# An antibody Fv against a HicB family antitoxin

A loop valine, reached by two different VH loops, lies at the heart of this site on the type II toxin-antitoxin system HicB family antitoxin from Hyphomicrobiales. The strands and helices around it mix acidic and hydrophobic side chains. All structures and outcomes here are computed predictions, plausible but untested by experiment.

Target sequence: MSDWTYGIAIGREGLDYVVSVRDLPEVVTSGSNLQEALDLAADAIEVAVAGRMDDDMALPRPSPLQEGEHAILLSAPIAAKASVYSAWKTAGLTKTELARRLNRNEAEIRRLLNPRHGTKLDQLDEAARALGGRLSVTFEEQ

Starting design: VH: QVQLVQSGAEVKKPGASVKVSCKASGYTFTNYIMHWVRQAPGQGLEWMGYIVPKAGLTKYNEKFKGKATMTSDTSASTAYMELSSLRSDDTAVYYCARSHAGNYYGLAYWGQGTTVTVSS VL: DIVMTQSPSTLSASVGDRVTITCKASQSIKKRLAWYQQKPGKAPKLLISDASTLQSGVPSRFSGSGSGTEFTLTISSLQPDDFATYFCQQLYGSRWTFGQGTKLEIK

Backbone model:
Amino acid sequence: MSDWTYGIAIGREGLDYVVSVRDLPEVVTSGSNLQEALDLAADAIEVAVAGRMDDDMALPRPSPLQEGEHAILLSAPIAAKASVYSAWKTAGLTKTELARRLNRNEAEIRRLLNPRHGTKLDQLDEAARALGGRLSVTFEEQ
Amino acid sequence: QVQLVQSGAEVKKPGASVKVSCKASGYTFTNYIMHWVRQAPGQGLEWMGYIVPKAGLTKYNEKFKGKATMTSDTSASTAYMELSSLRSDDTAVYYCARSHAGNYYGLAYWGQGTTVTVSS
Amino acid sequence: DIVMTQSPSTLSASVGDRVTITCKASQSIKKRLAWYQQKPGKAPKLLISDASTLQSGVPSRFSGSGSGTEFTLTISSLQPDDFATYFCQQLYGSRWTFGQGTKLEIK
Repeated sequence: MSDWTYGIAIGREGLDYVVSVRDLPEVVTSGSNLQEALDLAADAIEVAVAGRMDDDMALPRPSPLQEGEHAILLSAPIAAKASVYSAWKTAGLTKTELARRLNRNEAEIRRLLNPRHGTKLDQLDEAARALGGRLSVTFEEQ
Repeated sequence: QVQLVQSGAEVKKPGASVKVSCKASGYTFTNYIMHWVRQAPGQGLEWMGYIVPKAGLTKYNEKFKGKATMTSDTSASTAYMELSSLRSDDTAVYYCARSHAGNYYGLAYWGQGTTVTVSS
Repeated sequence: DIVMTQSPSTLSASVGDRVTITCKASQSIKKRLAWYQQKPGKAPKLLISDASTLQSGVPSRFSGSGSGTEFTLTISSLQPDDFATYFCQQLYGSRWTFGQGTKLEIK
């Protein structure tokens, strides 16, 4: 299973280091040096992912990294939200139907699917199970 | 130098449509997002939406869905915004604006604005 | 959408005054806030990004501060060129909203 790791390409535009992300074409940013461009890309990727969720858009898992790309992983809170959201979109359920499966009201489901609302991990895991999946957590040494 | 040059002022009757152009120069057009901002007479700024020229991806302020259509021609380095079914309350100045280098840090470059006047 | 509320709507001041304009967000936007200056008949000009980062060519008498829900733009010693309308804009949400503007007038 691929994680929420996005491949980014860095090019040059005059003095700028220009970022593109093939799985998130709305991510267009740049920096004055490589590290600044990478930092801005990480931020822009999280904003773009949250924006797709806000707009009820499809959010497919990133494609495999290509040679020469830099890897940027979503932070764990956003990755957990993205996982549940993506499963919900794939399932084709309404928010009302998901609420019924979880014995919750629709407002609670709106918050659960809201990328900017702090949802407890056990609630996200419960939602994943209701969608036929599981959240797994790994710790990877750098 | 980054420059955004918009098409000239338009006077339209209710029910007509208008297409505003924004020609970009001084940068690689497909590397940045183009935004559109409206300012009605005596009023503040309203973000209308954006287009990502590389992918043709658009995002609209809900208020302008069905009213505005944003497109681009990458070979001409030009963004377009079309307003349909014009009403008198569509009278405004319409700006194109390019994002800052960090594309969520504000709108660093602005066109001169295009005045659209809708009168019966 | 995230609502941005500016205060005051109009501010009268004299050259040399220190002025402060406030912008409040309906929810936390962290530091994802920009400030713009607009003079009559002109396009807006970006002054400050990321709540406090001064843009190239903007005089040092301008400064911004804040995070979360409350932000300020300060002009430490007002000059004749500074009489204009000022807008904040949030860039945290998926739809970038402006404050309603603050008109800075000569007293």

Numbering is sequential along each chain. Binder residues are marked VH or VL, and unmarked residues belong to the target. Each mutant is built on and compared with the reference, the best design so far.

## VH V52->Y

VH V52, in CDR-H2, rests against target E26. Tyrosine here is predicted to impair binding. The ring lies on P25 and V28 instead, and VH A55 loses P25, although VL K30 gains a salt bridge to E46. The added bulk probably disturbs the fit of CDR-H2.

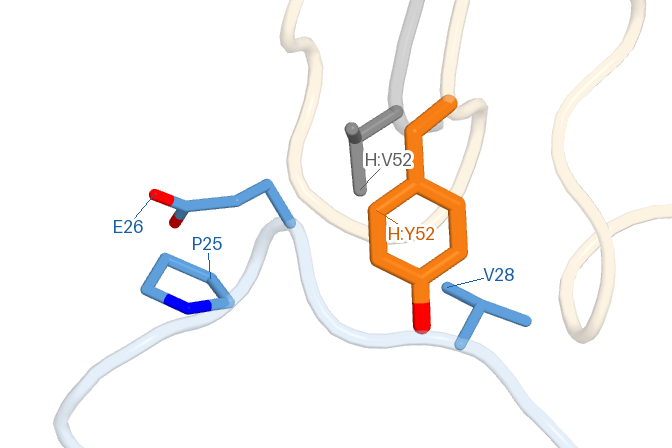
VH V52->Y, with the old side chain gray, the new one orange, and target P25, E26 and V28 blue. Dashes in these pictures mark polar contacts in a single prediction; the discussion ignores those that don't recur across predictions.

## VH N31->Y and VH V52->L

VH N31, in CDR-H1, hydrogen-bonds to E13 and touches V18, while VH V52 meets E26. With tyrosine and leucine in their places, predicted binding is weaker. The mutant cannot be placed reliably on the target, so contacts offer no explanation.

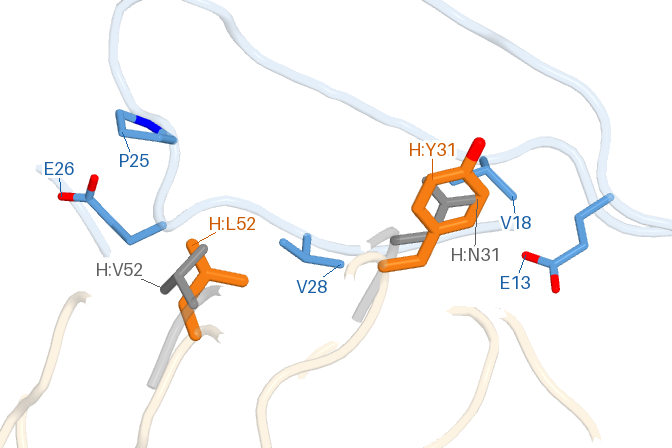
VH N31->Y and VH V52->L with target E13, V18, P25, E26 and V28.

## VH A101->K

VH A101, in CDR-H3, hydrogen-bonds to T29 and S30 through its backbone. Lysine is predicted to boost binding, and this mutant becomes the reference. The backbone still holds S30, and the side chain forms a salt bridge with E36. A long, positive residue likely reaches acidic surface that alanine leaves unused.

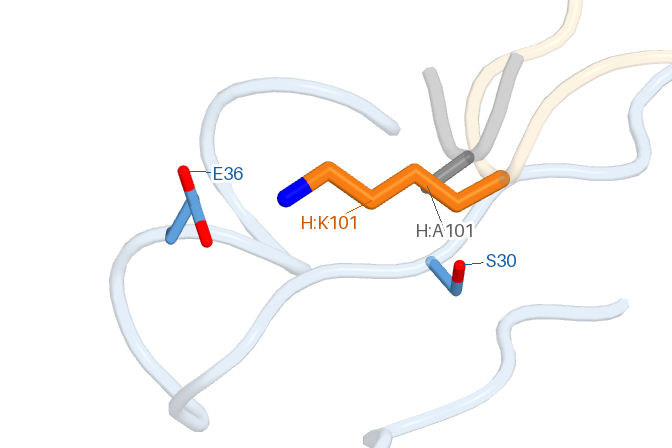
VH A101->K with target S30 and E36.

## VH I33->P and VH N103->Q

In the reference, VH I33 of CDR-H1 touches E26 and V28. VH N103 of CDR-H3 hydrogen-bonds to their backbones and leans on V28. Substituting proline and glutamine leaves predicted binding about the same, and neither is kept. Both residues retain V28 but release E26, which suggests that these particular E26 contacts are dispensable.

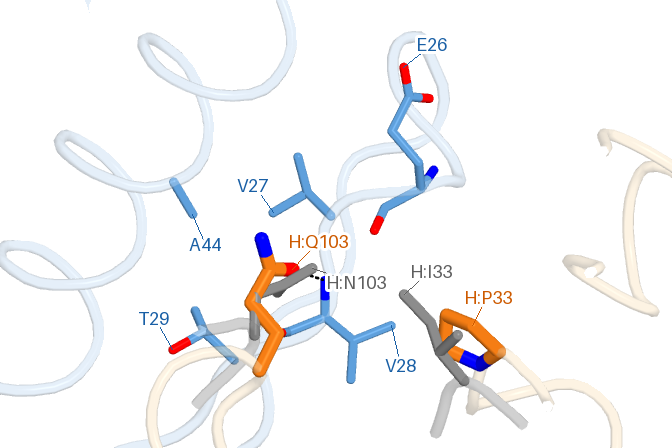
VH I33->P and VH N103->Q with target E26 to T29 and A44.

## VH V52->K

Lysine replaces VH V52 where it lies against E26. The modelled interaction gets much weaker. The lysine hydrogen-bonds to the backbones of P25 and V27 and touches V28, but forms no salt bridge with E26, and VH A55 again loses P25. Crowding and the cost of burying a charge may outweigh the new bonds.

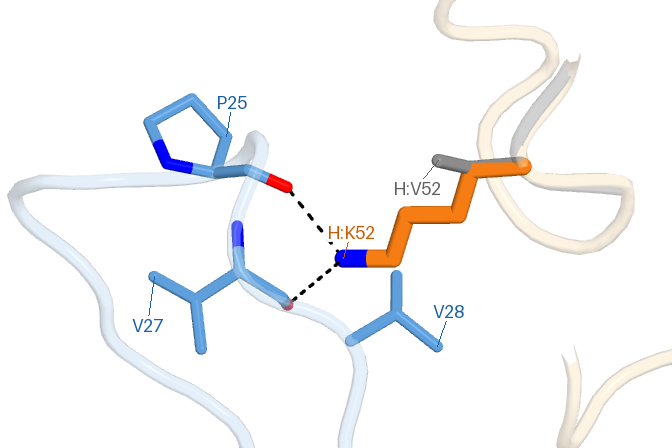
VH V52->K with target P25, V27 and V28, the old binder overlaid on the new pose.

## VH M34->I

VH M34, in CDR-H1, has no lasting contact with the target. Isoleucine comes out level in the prediction and is not retained. It makes no stable contact either, so the position probably contributes little to recognition.

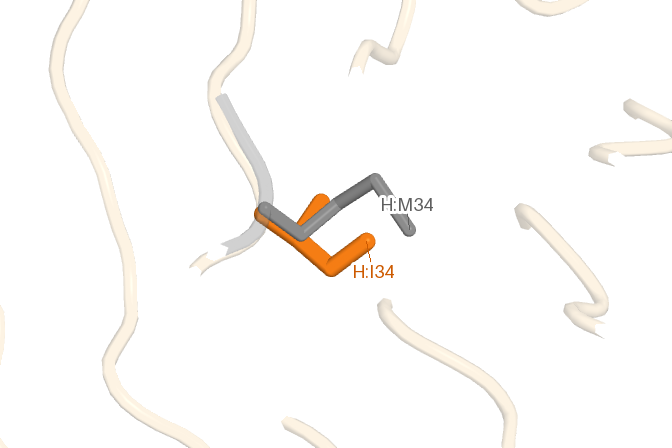
VH M34->I, with no target residue near enough to draw.

## VH V52->L and VH N103->H

VH V52 touches E26, while VH N103 bonds to the E26 and V28 backbones and rests on V28. The mutant with leucine and histidine comes out behind in the prediction. VH L52 shifts to P25, and VH H103 holds V28 only backbone to backbone. VH A55 loses P25, and VH K101 loses a hydrogen bond to S30. The CDR-H2 changes resemble those with other large residues at VH 52, but either substitution could be responsible.

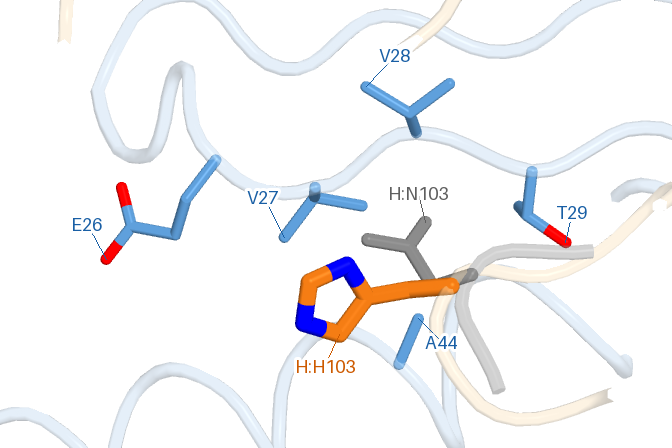
VH N103->H with target E26 to T29 and A44.

## VH T28->K

VH T28, in CDR-H1, hydrogen-bonds to E13 through side chain and backbone. Predicted binding is essentially unchanged with lysine, so threonine stays. The lysine only grazes E13. Elsewhere, VL S94 gains a hydrogen bond to D54 and VH N103 stops packing against V28. A nearby acid evidently does not guarantee a salt bridge.

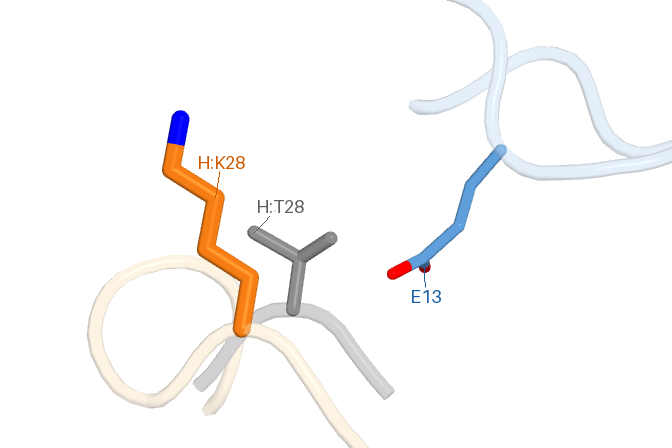
VH T28->K with target E13.

## VH K54->R

VH K54, in CDR-H2, just brushes S20. Arginine is predicted to neither improve nor impair binding, and the reference stands. Its contact with S20 is equally faint, and neither residue finds an acidic partner, which may explain the tie.

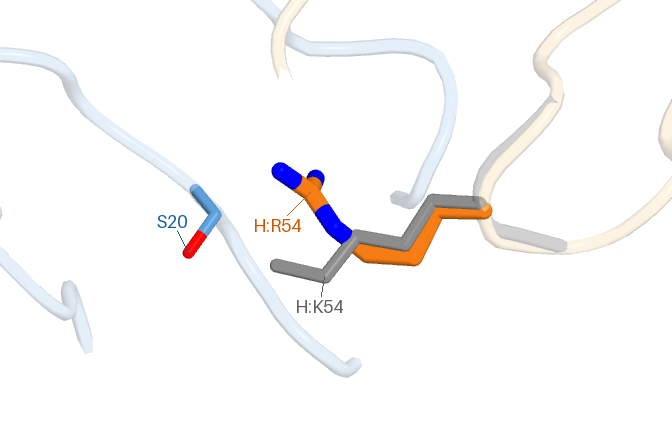
VH K54->R with target S20.

## VH N103->F

Phenylalanine replaces VH N103, which bonds to the E26 and V28 backbones and sits against V28. The modelled interaction holds steady, and the substitution is dropped. The ring settles on A44 and V47 in the helix. VH Y104 gains a hydrogen bond to D43 and VL R32 reaches V47, while VH K101 loses a bond to S30. New contacts with the helix seem to offset those lost on the loop.

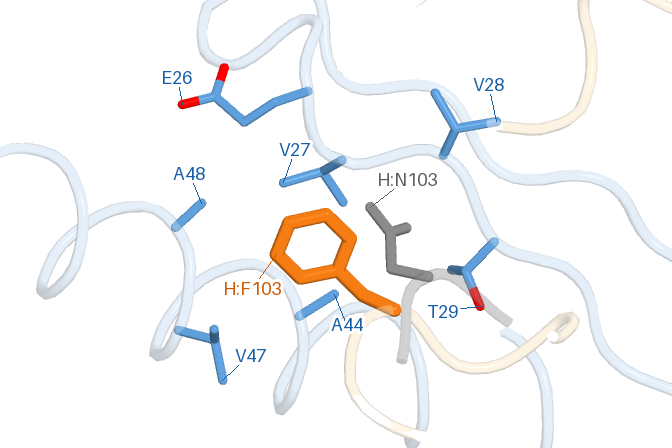
VH N103->F with target E26 to T29, A44, V47 and A48.

## VH Y32->H and VH N103->Q

VH Y32, in CDR-H1, skims E13, D16, V18 and V28, while VH N103 holds the loop at E26 and V28. Histidine and glutamine together are predicted to improve binding, and both enter the reference.

VH H32 lightly touches V28 and S30. VH Q103 keeps the loop contacts and also reaches A44, and VH K101 switches its salt bridge from E36 to D16. Glutamine's extra length may help by linking loop and helix. It gave no gain alongside VH P33, however, and neither substitution is tested alone, so the credit belongs to the pair.

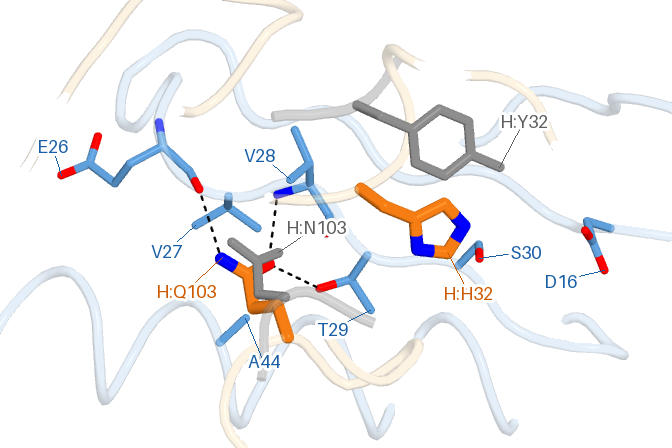
VH Y32->H and VH N103->Q with target D16, E26 to S30 and A44.

## VH K101->R and VH Q103->T

VH K101 now pairs with D16, and VH Q103 spans E26, V28 and A44. Changing them to arginine and threonine is predicted to diminish binding. VH R101 pairs with E36 and bonds to the S30 backbone, while VH T103 makes only a backbone bond to V28. VH I33 gains E26, but VH N31 loses its bond to E13. Threonine may be too short to do glutamine's job, though its effect is not isolated.

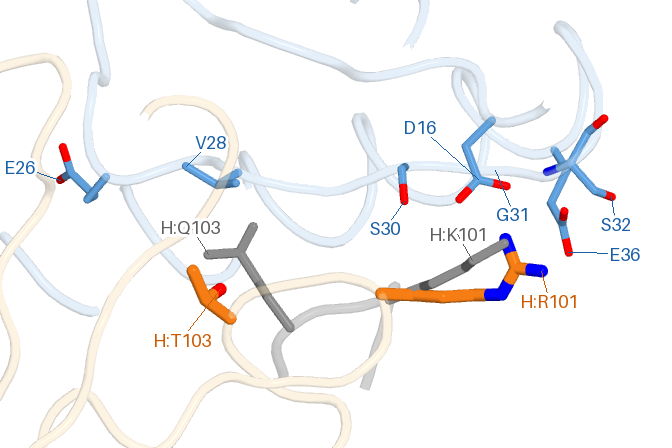
VH K101->R and VH Q103->T with target D16, E26, V28, S30 and E36.

## VH K101->I

Isoleucine takes the place of VH K101, the partner of D16. Predicted binding is weaker. The new side chain makes only glancing contact with S30, G31 and E36. Losing the salt bridge is the likely cost, and a new hydrogen bond from VL S94 to D54 apparently does not cover it.

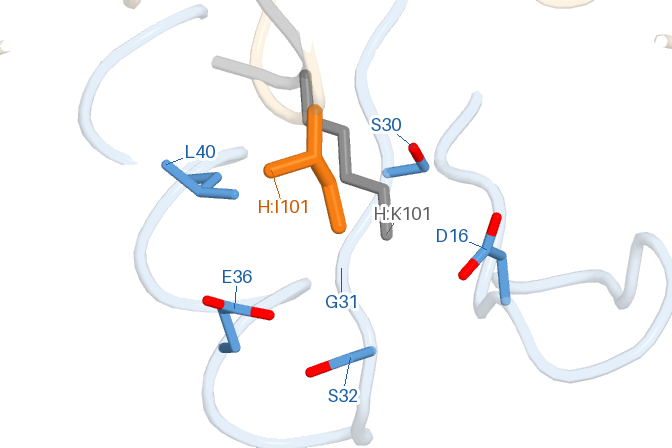
VH K101->I with target D16, S30 to S32, E36 and L40.

## VH N31->W and VH L57->Y

VH N31 bonds to E13 and touches V18, and VH L57, in CDR-H2, rests on E26. With tryptophan and tyrosine, the prediction shows no real change, and neither is carried forward. VH W31 covers V18, V19 and S20, and VH Y57 covers P25 and E26. VH K54 closes on S20 as VH I33 leaves V28. Broader packing may merely balance the lost contacts, including the E13 hydrogen bond.

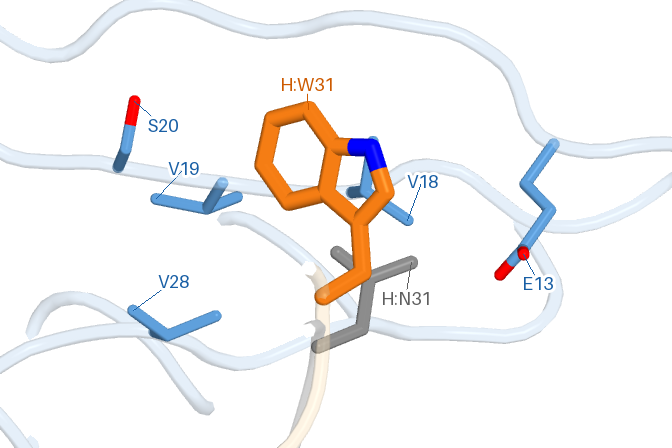
VH N31->W with target E13, V18 to S20 and V28.

## VH N31->Y and VH K101->R

Tyrosine replaces VH N31, which contacts E13 and V18, and arginine replaces VH K101, which pairs with D16. This mutant draws level in the prediction, leaving the reference in place. VH Y31 lies against E13 and V18 without the hydrogen bond. VH R101 bridges D16 and E36, touches G31, and bonds through its backbone to T29 and S30. Arginine seems a workable alternative to lysine, although opposing effects of the substitutions could be cancelling.

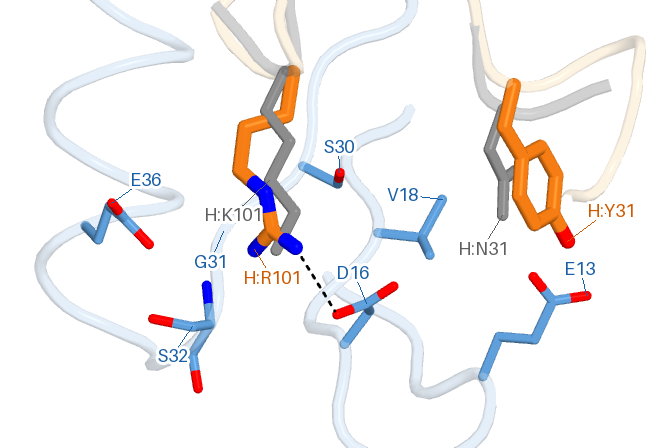
VH N31->Y and VH K101->R with target E13, D16, V18, S30 to S32 and E36.

## The final design: VH Y32->H, VH A101->K and VH N103->Q

The best design carries these three substitutions. Its predicted binding is far stronger than that of the starting design, and its interface is modelled with moderate confidence.

Final design: VH: QVQLVQSGAEVKKPGASVKVSCKASGYTFTNHIMHWVRQAPGQGLEWMGYIVPKAGLTKYNEKFKGKATMTSDTSASTAYMELSSLRSDDTAVYYCARSHKGQYYGLAYWGQGTTVTVSS VL: DIVMTQSPSTLSASVGDRVTITCKASQSIKKRLAWYQQKPGKAPKLLISDASTLQSGVPSRFSGSGSGTEFTLTISSLQPDDFATYFCQQLYGSRWTFGQGTKLEIK

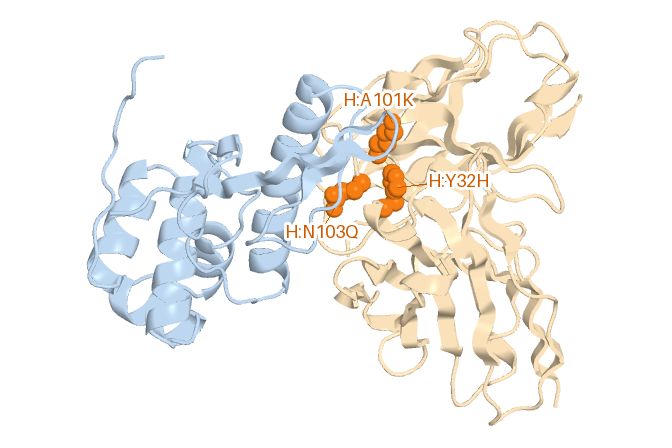
The final complex, with the target pale blue, the binder pale orange and the substituted side chains as orange spheres.

## What this target wants from a binder

The predictions favor a long, positive side chain at VH 101, within reach of D16 or E36. Lysine does better there than alanine or isoleucine. At VH 103 they favor glutamine, together with histidine at VH 32. The glutamine bonds to the target loop's backbone while touching V28 and A44.

Around these, the modelled interface rests on aromatic VH Y104 and VH Y105 against helical A44, V47 and L40, and on polar VH T28 and VH N31 at E13. VH K59 and VL R32 supply positive charges for D55 and D43, and VL Y92 meets R116. Of these positions, only VH 28 and VH 31 are varied, with no predicted gain.

Beside P25 and E26, the predictions favor keeping a compact, hydrophobic valine at VH 52. Every mutant with a larger residue there falls behind, lysine by a wide margin, although leucine appears only with other substitutions. They argue against crowding that spot, removing the charge at VH 101, or assuming that more contacts alone make a better design.